The binder covers a largely nonpolar surface of a thioredoxin family protein from Apilactobacillus xinyiensis, comprising the tryptophan- and proline-rich active-site motif, the helix that follows it and the neighboring loops. All structures here are models, and every statement about binding is a prediction from a computed interface rather than a measurement.

Target sequence: MNKFIEINDENFKEHTSNGYVLVDFRADWCPPCLMMNSVMEKVIDNTDFNDIKFLSVNIDKNNEVANEHDISSIPTFLLMKDGKIMNRLTGLQTTKNMSNVLYDLIK

Starting binder, a 90-residue minibinder: DLEDELRVRAVKETFGTGFITAIEEGLSAETLRRAVRMAKNFVKEIKDPELRAEAREEARKGLRSFREELKKAAEKDPEKKELYDEIFNQ

Structure prediction before any mutation:
């Protein structure tokens, strides 16, 4: 099963500069983040998204990246292509909406 | 305190639309139970008393809507019926 790769302030740029990327900004105390894990398990299983790199950032441990991207609520998802932010989502998402946004990203 | 403000916003998200969205998405009773437990502990950890009171009020408002939606889901799902009784019939 695919899963998120946890990244940090030091390697964020390295992991997000190329290709299709989803970054999940989250915290361990965050109930909608917990609920979103179940949604993302379904999303990641979709082989159409195999070229997307799924990353997570713990905002309690990584203040610099969170501040740079003005993360003011969690979960926040940054959808990126070749280092550019193409879309931003906040809060718990349905499998349908997340999938639609990811299809738009890889078009 | 920026950490407390993030916590209050997470409470608003969880109890505003989060639990309702989770029920509509078909998340399991086990996942919902863990999220409720986490949310209860989380409100207690807000240090600023004014922000903590705000979080409690948002939680109270959201529990009314959550109760209605969980009751509907419980008609079709015995595990969610058990969760409903655990949360609302004590």
């Amino acid at each position: 099963m695919n899963k998120f790769i946890e990244i940090n302030d030091e390697n964020f740029k390295e992991h997000t500069s190329n290709g299709y990327v989803l970054v999940d900004f989250r915290a361990d105390w965050c109930p909608p983040c917990l609920m979103m894990n179940s949604v993302m398990e379904k999303v990641i299983d979709n082989t159409d998204f195999n070229d997307i790199k799924f990353l997570s950032v713990n905002i309690d441990k990584n203040n610099e990246v969170a501040n740079e991207h003005d993360i003011s609520s969690i979960p926040t998802f940054l959808l990126m292509k070749d280092g550019k932010i193409m879309n931003r989502l906040t809060g718990l998402q349905t499998t349908k909406n997340m999938s639609n946004v990811l299809y738009d990203l890889i078009k | 305190d920026l950490e407390d403000e993030l916590r209050v916003r997470a409470v608003k998200e969880t109890f505003g639309t989060g639990f309702i969205t989770a029920i509509e998405e078909g998340l399991s009773a086990e996942t919902l139970r863990r999220a409720v437990r986490m949310a209860k502990n989380f409100v207690k950890e807000i240090k600023d008393p004014e922000l903590r009171a705000e979080a409690r009020e948002e939680a109270r408002k959201g529990l009314r809507s959550f109760r209605e939606e969980l009751k509907k889901a419980a008609e079709k799902d015995p595990e969610k019926k058990e969760l409903y009784d655990e949360i609302f019939n004590q």

The binder's first two helices and their connecting loop lie across target W29, P31, P32, L34 and M35, reaching S72 on one side and K42 and T95 on the other. Each candidate is built from and compared with the reference, the best design up to that point. Replacements always refer to the binder.

With E13D/L27A/R34W, the binder may well bind the target far less avidly. Binder E13 originally rests on target P32 and hydrogen-bonds to the L92 backbone, while binder L27 covers target M35 and S38, and binder R34 meets target L34. The candidate cannot be placed reliably. Shortening two contacting side chains and enlarging a third could each contribute.

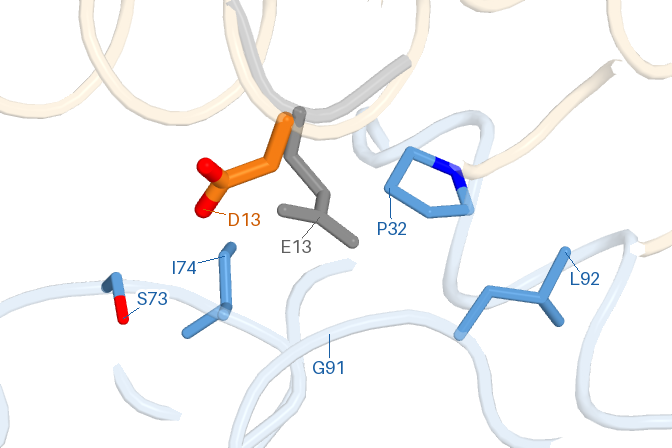
E13D laid onto the reference pose near target P32, G91 and L92, with the old side chain gray, the new one orange and target residues blue. These views use one predicted model apiece and draw its polar contacts as dashes; the discussion ignores those that don't recur across predictions.

What E45D is predicted to do to binding is strengthen it. Neither glutamate nor the shorter aspartate keeps a persistent contact with the target from this second-helix position, so the contacts do not explain the gain. E45D enters the reference.

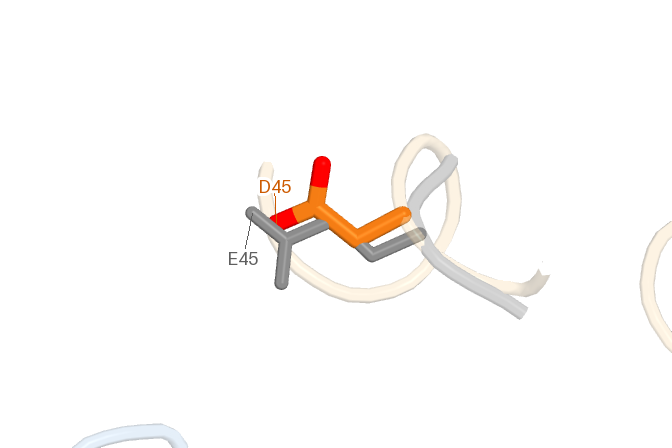
E45D, with no target residue near enough to be drawn.

The binder bearing M38D is expected to engage the target less tightly than the reference does. Binder M38 spreads over target W29, C30, P31 and L34, whereas aspartate only grazes P31 and L34. A short, charged side chain probably leaves this hydrophobic patch poorly covered and is costly to strip of water. Methionine stays.

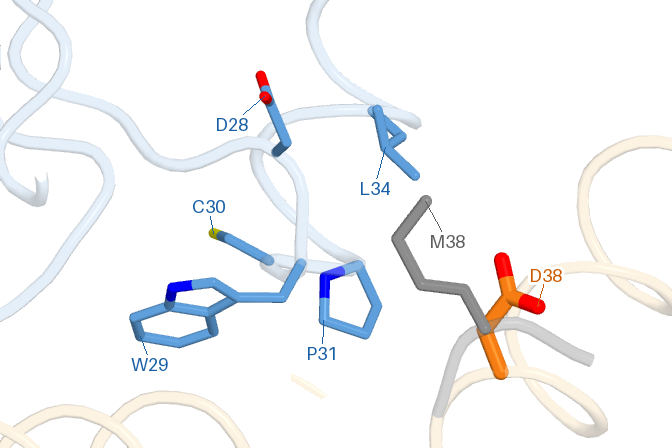
M38D beside target W29, C30, P31 and L34.

With A35L, the binder may well bind far less avidly. Binder A35, in the second helix, sits against target M35, and leucine yields no dependable model of the complex. Because this replacement is made alone, it suggests that the site has little room for a larger side chain, even a hydrophobic one.

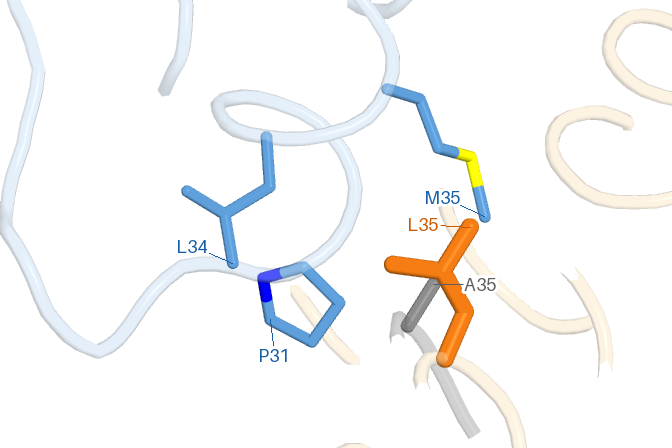
A35L near target P31, L34 and M35.

The predicted effect of T21V/L27Y is to weaken binding greatly. In the reference, T21 of the first helix touches target L92, and L27 of the loop lies on target M35 and S38. The candidate's placement is uncertain. Tyrosine may be too bulky or the threonine hydroxyl may matter, but the two effects cannot be separated.

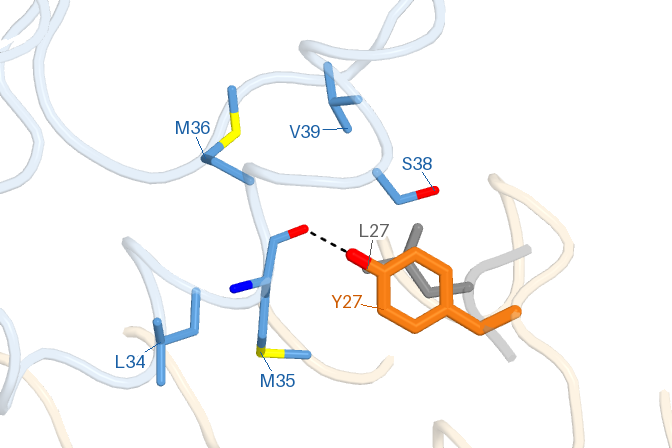
L27Y near target M35, S38 and V39.

The binder bearing E13L/I20A/L27M is modeled to engage the target less tightly than the reference. Binder E13, which in this reference hydrogen-bonds to the backbone of target G91 and L92, becomes a leucine that merely brushes S73, I74 and G91. Binder M27 keeps the contacts with target M35 and S38 and adds L92, while position 20 has no lasting contact in either form. Loss of the polar group at 13 is a plausible cause, although I20A could also affect the binder's own fold.

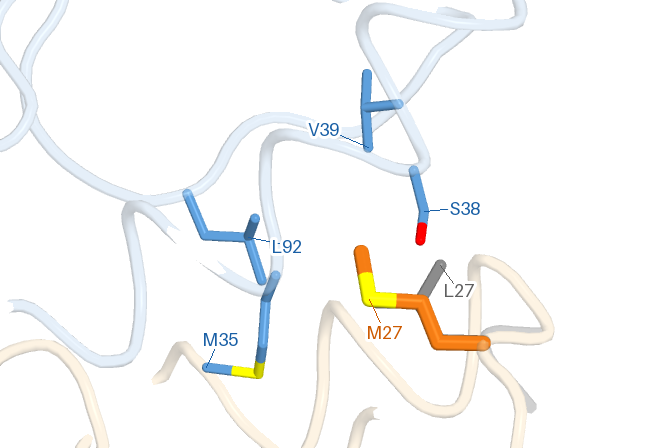
L27M among target M35, S38, V39 and L92.

With L6V/R9S/E25L, the binder may well be far less avid. Binder L6 normally lies against target W29 and S72, and binder R9 hydrogen-bonds to the S72 backbone. Binder E25 contacts target V39 and T94, forms a salt bridge with K42 and hydrogen-bonds to both the side chain and backbone of T95. No trustworthy complex emerges. Leucine cannot reproduce the carboxylate's interactions, but the opposite end of the first helix is altered too.

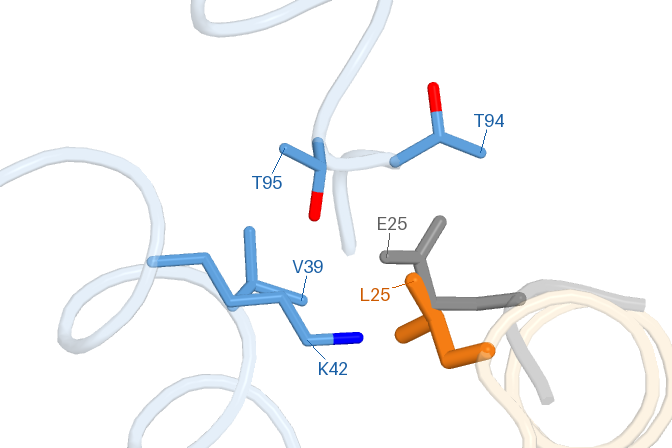
E25L facing target V39, K42, T94 and T95.

What T14H/A35F/F42I does to predicted binding is weaken it severely. Beforehand, binder T14 touches target P31, binder A35 touches target M35, and binder F42 covers target W29 and P31. Afterward, the binder's position is unresolved. Crowding by phenylalanine would agree with the A35L result, though the other replacements may share responsibility.

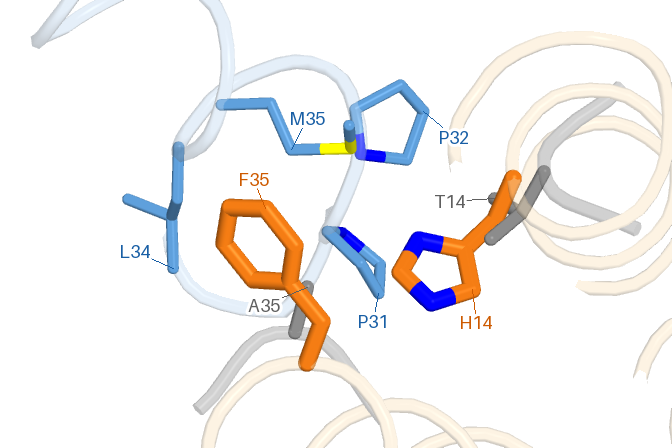
T14H and A35F around target P31, P32, L34 and M35.

The binder bearing E13I/F19M is expected to hold the target less tightly than the reference does. Binder I13 touches target P32 and G91 but cannot make the glutamate's hydrogen bonds to the G91 and L92 backbone. Binder M19 loses the contact that phenylalanine makes with target M35. Either loss could account for the decline.

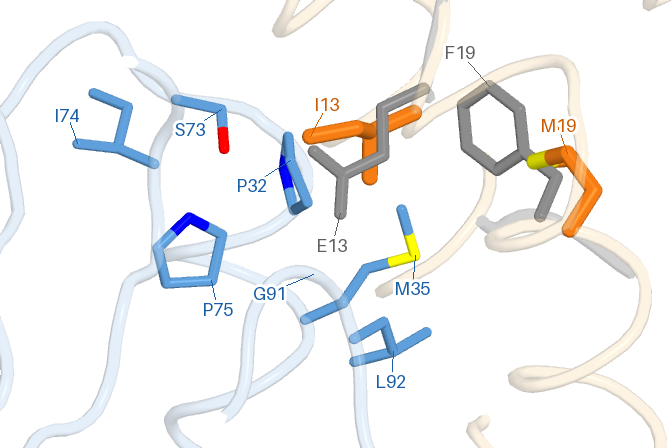
E13I and F19M near target P32, M35, G91 and L92.

With T31E/M38L/F42T, the binder may well bind far more avidly. Binder position 31 exchanges a contact with target M35 for a hydrogen bond to target S38. Binder L38 still covers target W29, P31 and L34, though no longer C30. Binder T42 gives up target P31 but stays against W29 and hydrogen-bonds to its backbone, and binder L6 gains a contact with target S73. The second helix thus appears to keep a hydrophobic center while adding polar anchors on either side. No replacement can be credited individually, and all three pass into the reference.

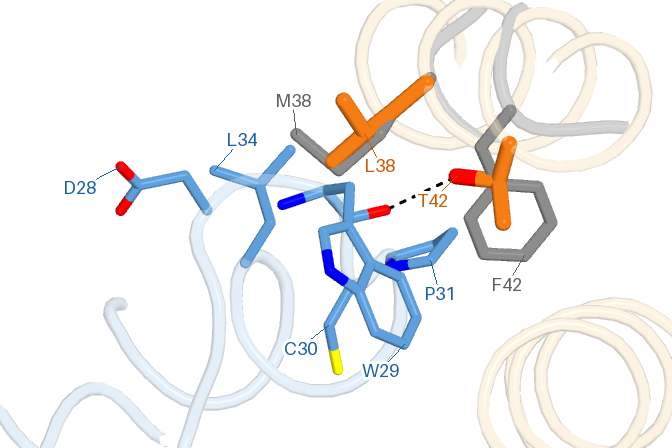
M38L and F42T against target W29, C30, P31 and L34.

What L6R/E13R is predicted to do to binding is leave it about as it is. Binder R6 retains target W29 and trades S72 and S73 for a contact with I59 and a hydrogen bond to the I71 backbone. Binder R13 loses the hydrogen bond to target L92 and only skims S73, T90 and G91. Elsewhere, binder T21 gains target Q93, while binder E25 loses its backbone hydrogen bond to target K42, binder L27 leaves target S38 and binder R34 leaves target L34. Gains and losses may cancel, and the reference is unchanged.

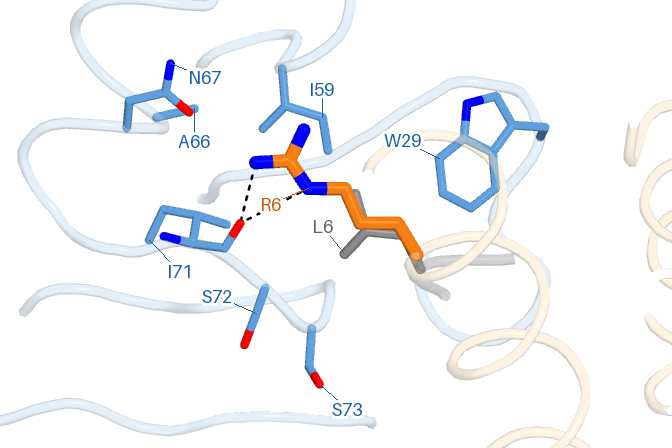
L6R near target W29, I59, I71 and S72.

The binder bearing E25K/L38A is predicted to engage the target far less tightly than the reference. It finds no convincing placement. Lysine puts a positive charge where binder E25 pairs with target K42 and hydrogen-bonds to T95, and alanine removes most of the side chain covering target W29, P31 and L34. Both replacements are plausible liabilities.

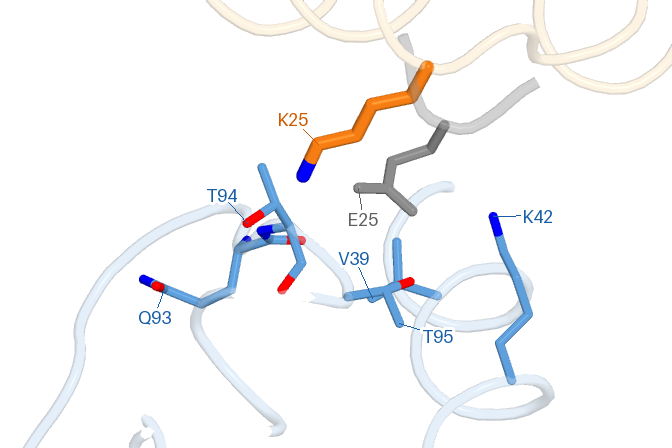
E25K laid onto the reference pose near target V39, K42, T94 and T95.

With R9L/R34D/T42M, the binder may well bind much less avidly. Binder L9 loses the hydrogen bond to the target S72 backbone, and binder D34 scarcely reaches target L34. Binder M42 touches target W29 and P31 but lacks the threonine's hydrogen bond to the W29 backbone. Binder E3 also comes near the like-charged target D60. The added nonpolar contact apparently does not offset these changes.

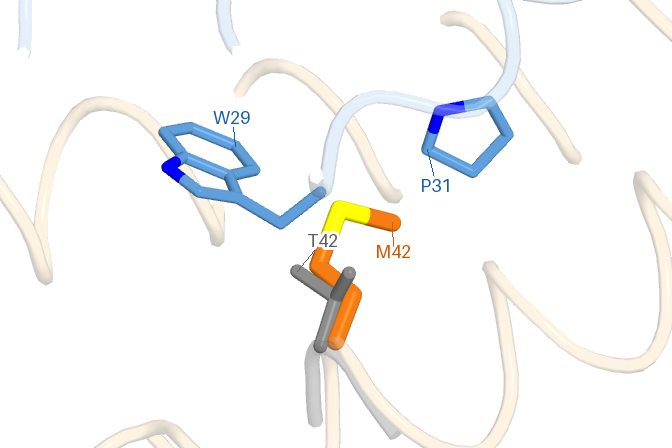
T42M beside target W29 and P31.

The modeled effect of E13Q/R52K is to strengthen binding. Binder Q13 remains on target P32 but shifts from G91 and the L92 backbone to hydrogen-bond with S73 and the I74 backbone. An amide can both donate and accept hydrogen bonds, which may suit this loop. Position 52, in the binder's third helix, stays out of regular contact with the target. Glutamine is therefore the likelier contributor, although it is not tested alone. Both replacements join the reference.

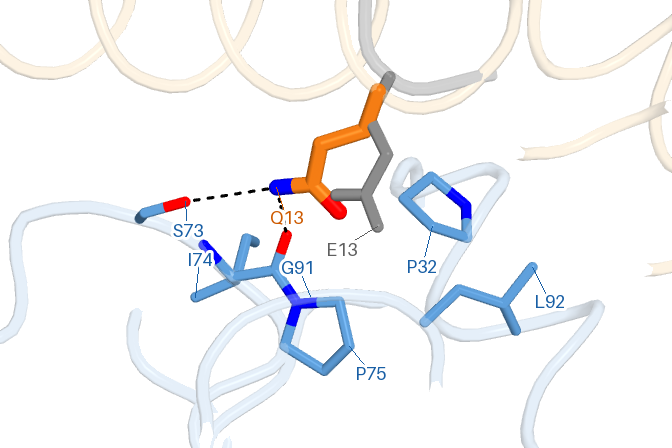
E13Q among target P32, S73, I74, G91 and L92.

The binder bearing T14Y is expected to engage the target far less tightly than the reference does. Tyrosine keeps the contact with target P31 and extends to M35, but neighboring binder Q13 loses its hydrogen bond to target S73 and touches G91. The ring may disturb the seating of the first helix, outweighing the extra contact. Threonine stays.

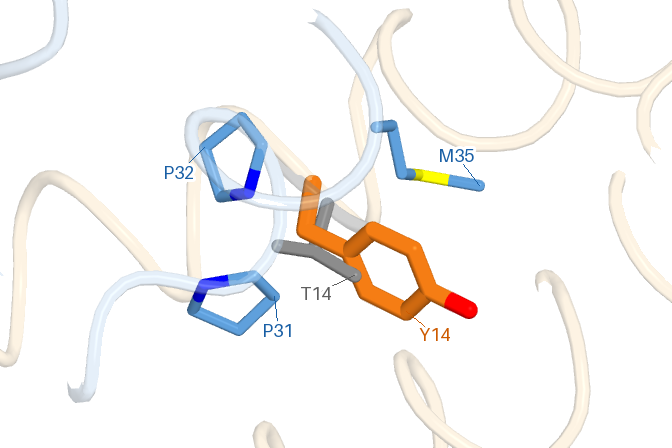
T14Y against target P31, P32 and M35.

With T14V/L27I/E31Q, the binder may well bind far less avidly. Binder V14 adds target P32 and M35 to its contact with P31, and binder I27 keeps target M35 but loses S38. Binder Q31 preserves the hydrogen bond to target S38 and adds one to the L34 backbone. However, binder Q13 again loses target S73, binder F19 leaves target M35 and binder T21 leaves target L92. Valine is close to threonine in size, so bulk alone seems insufficient to explain the results at position 14, and the other replacements may contribute here.

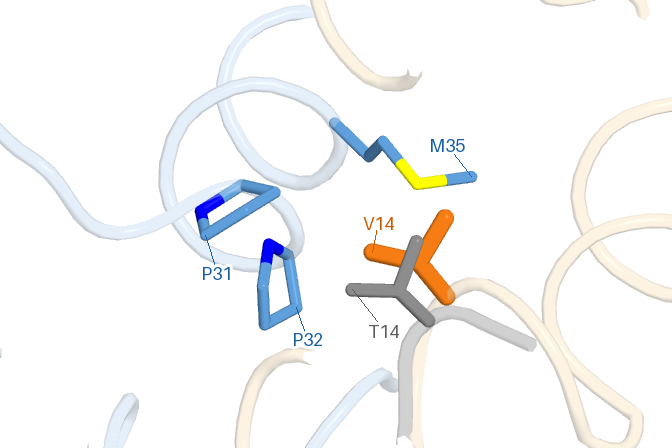
T14V against target P31, P32 and M35.

The best design overall carries E13Q/T31E/M38L/F42T/E45D/R52K. It is predicted to bind far better than the starting binder, and its interface is modeled with confidence.

Final binder: DLEDELRVRAVKQTFGTGFITAIEEGLSAEELRRAVRLAKNTVKDIKDPELKAEAREEARKGLRSFREELKKAAEKDPEKKELYDEIFNQ

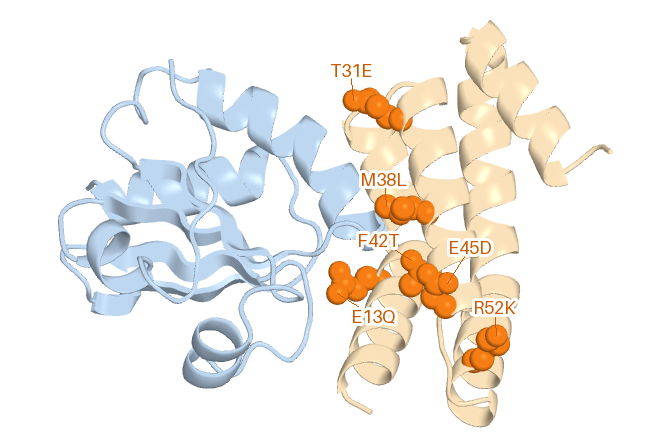
The final complex, with the target pale blue, the binder pale orange and side chains that differ from the start as orange spheres.

The predictions favor a closely fitted hydrophobic center on this target. Binder position 38 is best served by a sizable nonpolar side chain, such as leucine, over target W29, P31 and L34. Binder A35 and T14, facing target M35 and P31, are best kept, since leucine at 35 and tyrosine at 14 each sharply weaken predicted binding on their own. Binder F19 and L27 complete the cover of target M35, and every candidate altering either fares worse, though always alongside other replacements.

Around that center, the models favor polar side chains with specific partners: binder R9 for the target S72 backbone, Q13 for target S73 and I74, E25 for target K42 and T95, E31 for target S38, and T42 for the target W29 backbone. Support for these comes from modeled contacts and combined replacements, while the benefit of D45 is isolated but unexplained. The predictions argue against aspartate at binder position 38, added bulk at 14 or 35, loss of the negative charge at 25, and trading peripheral hydrogen bonds for nonpolar contact.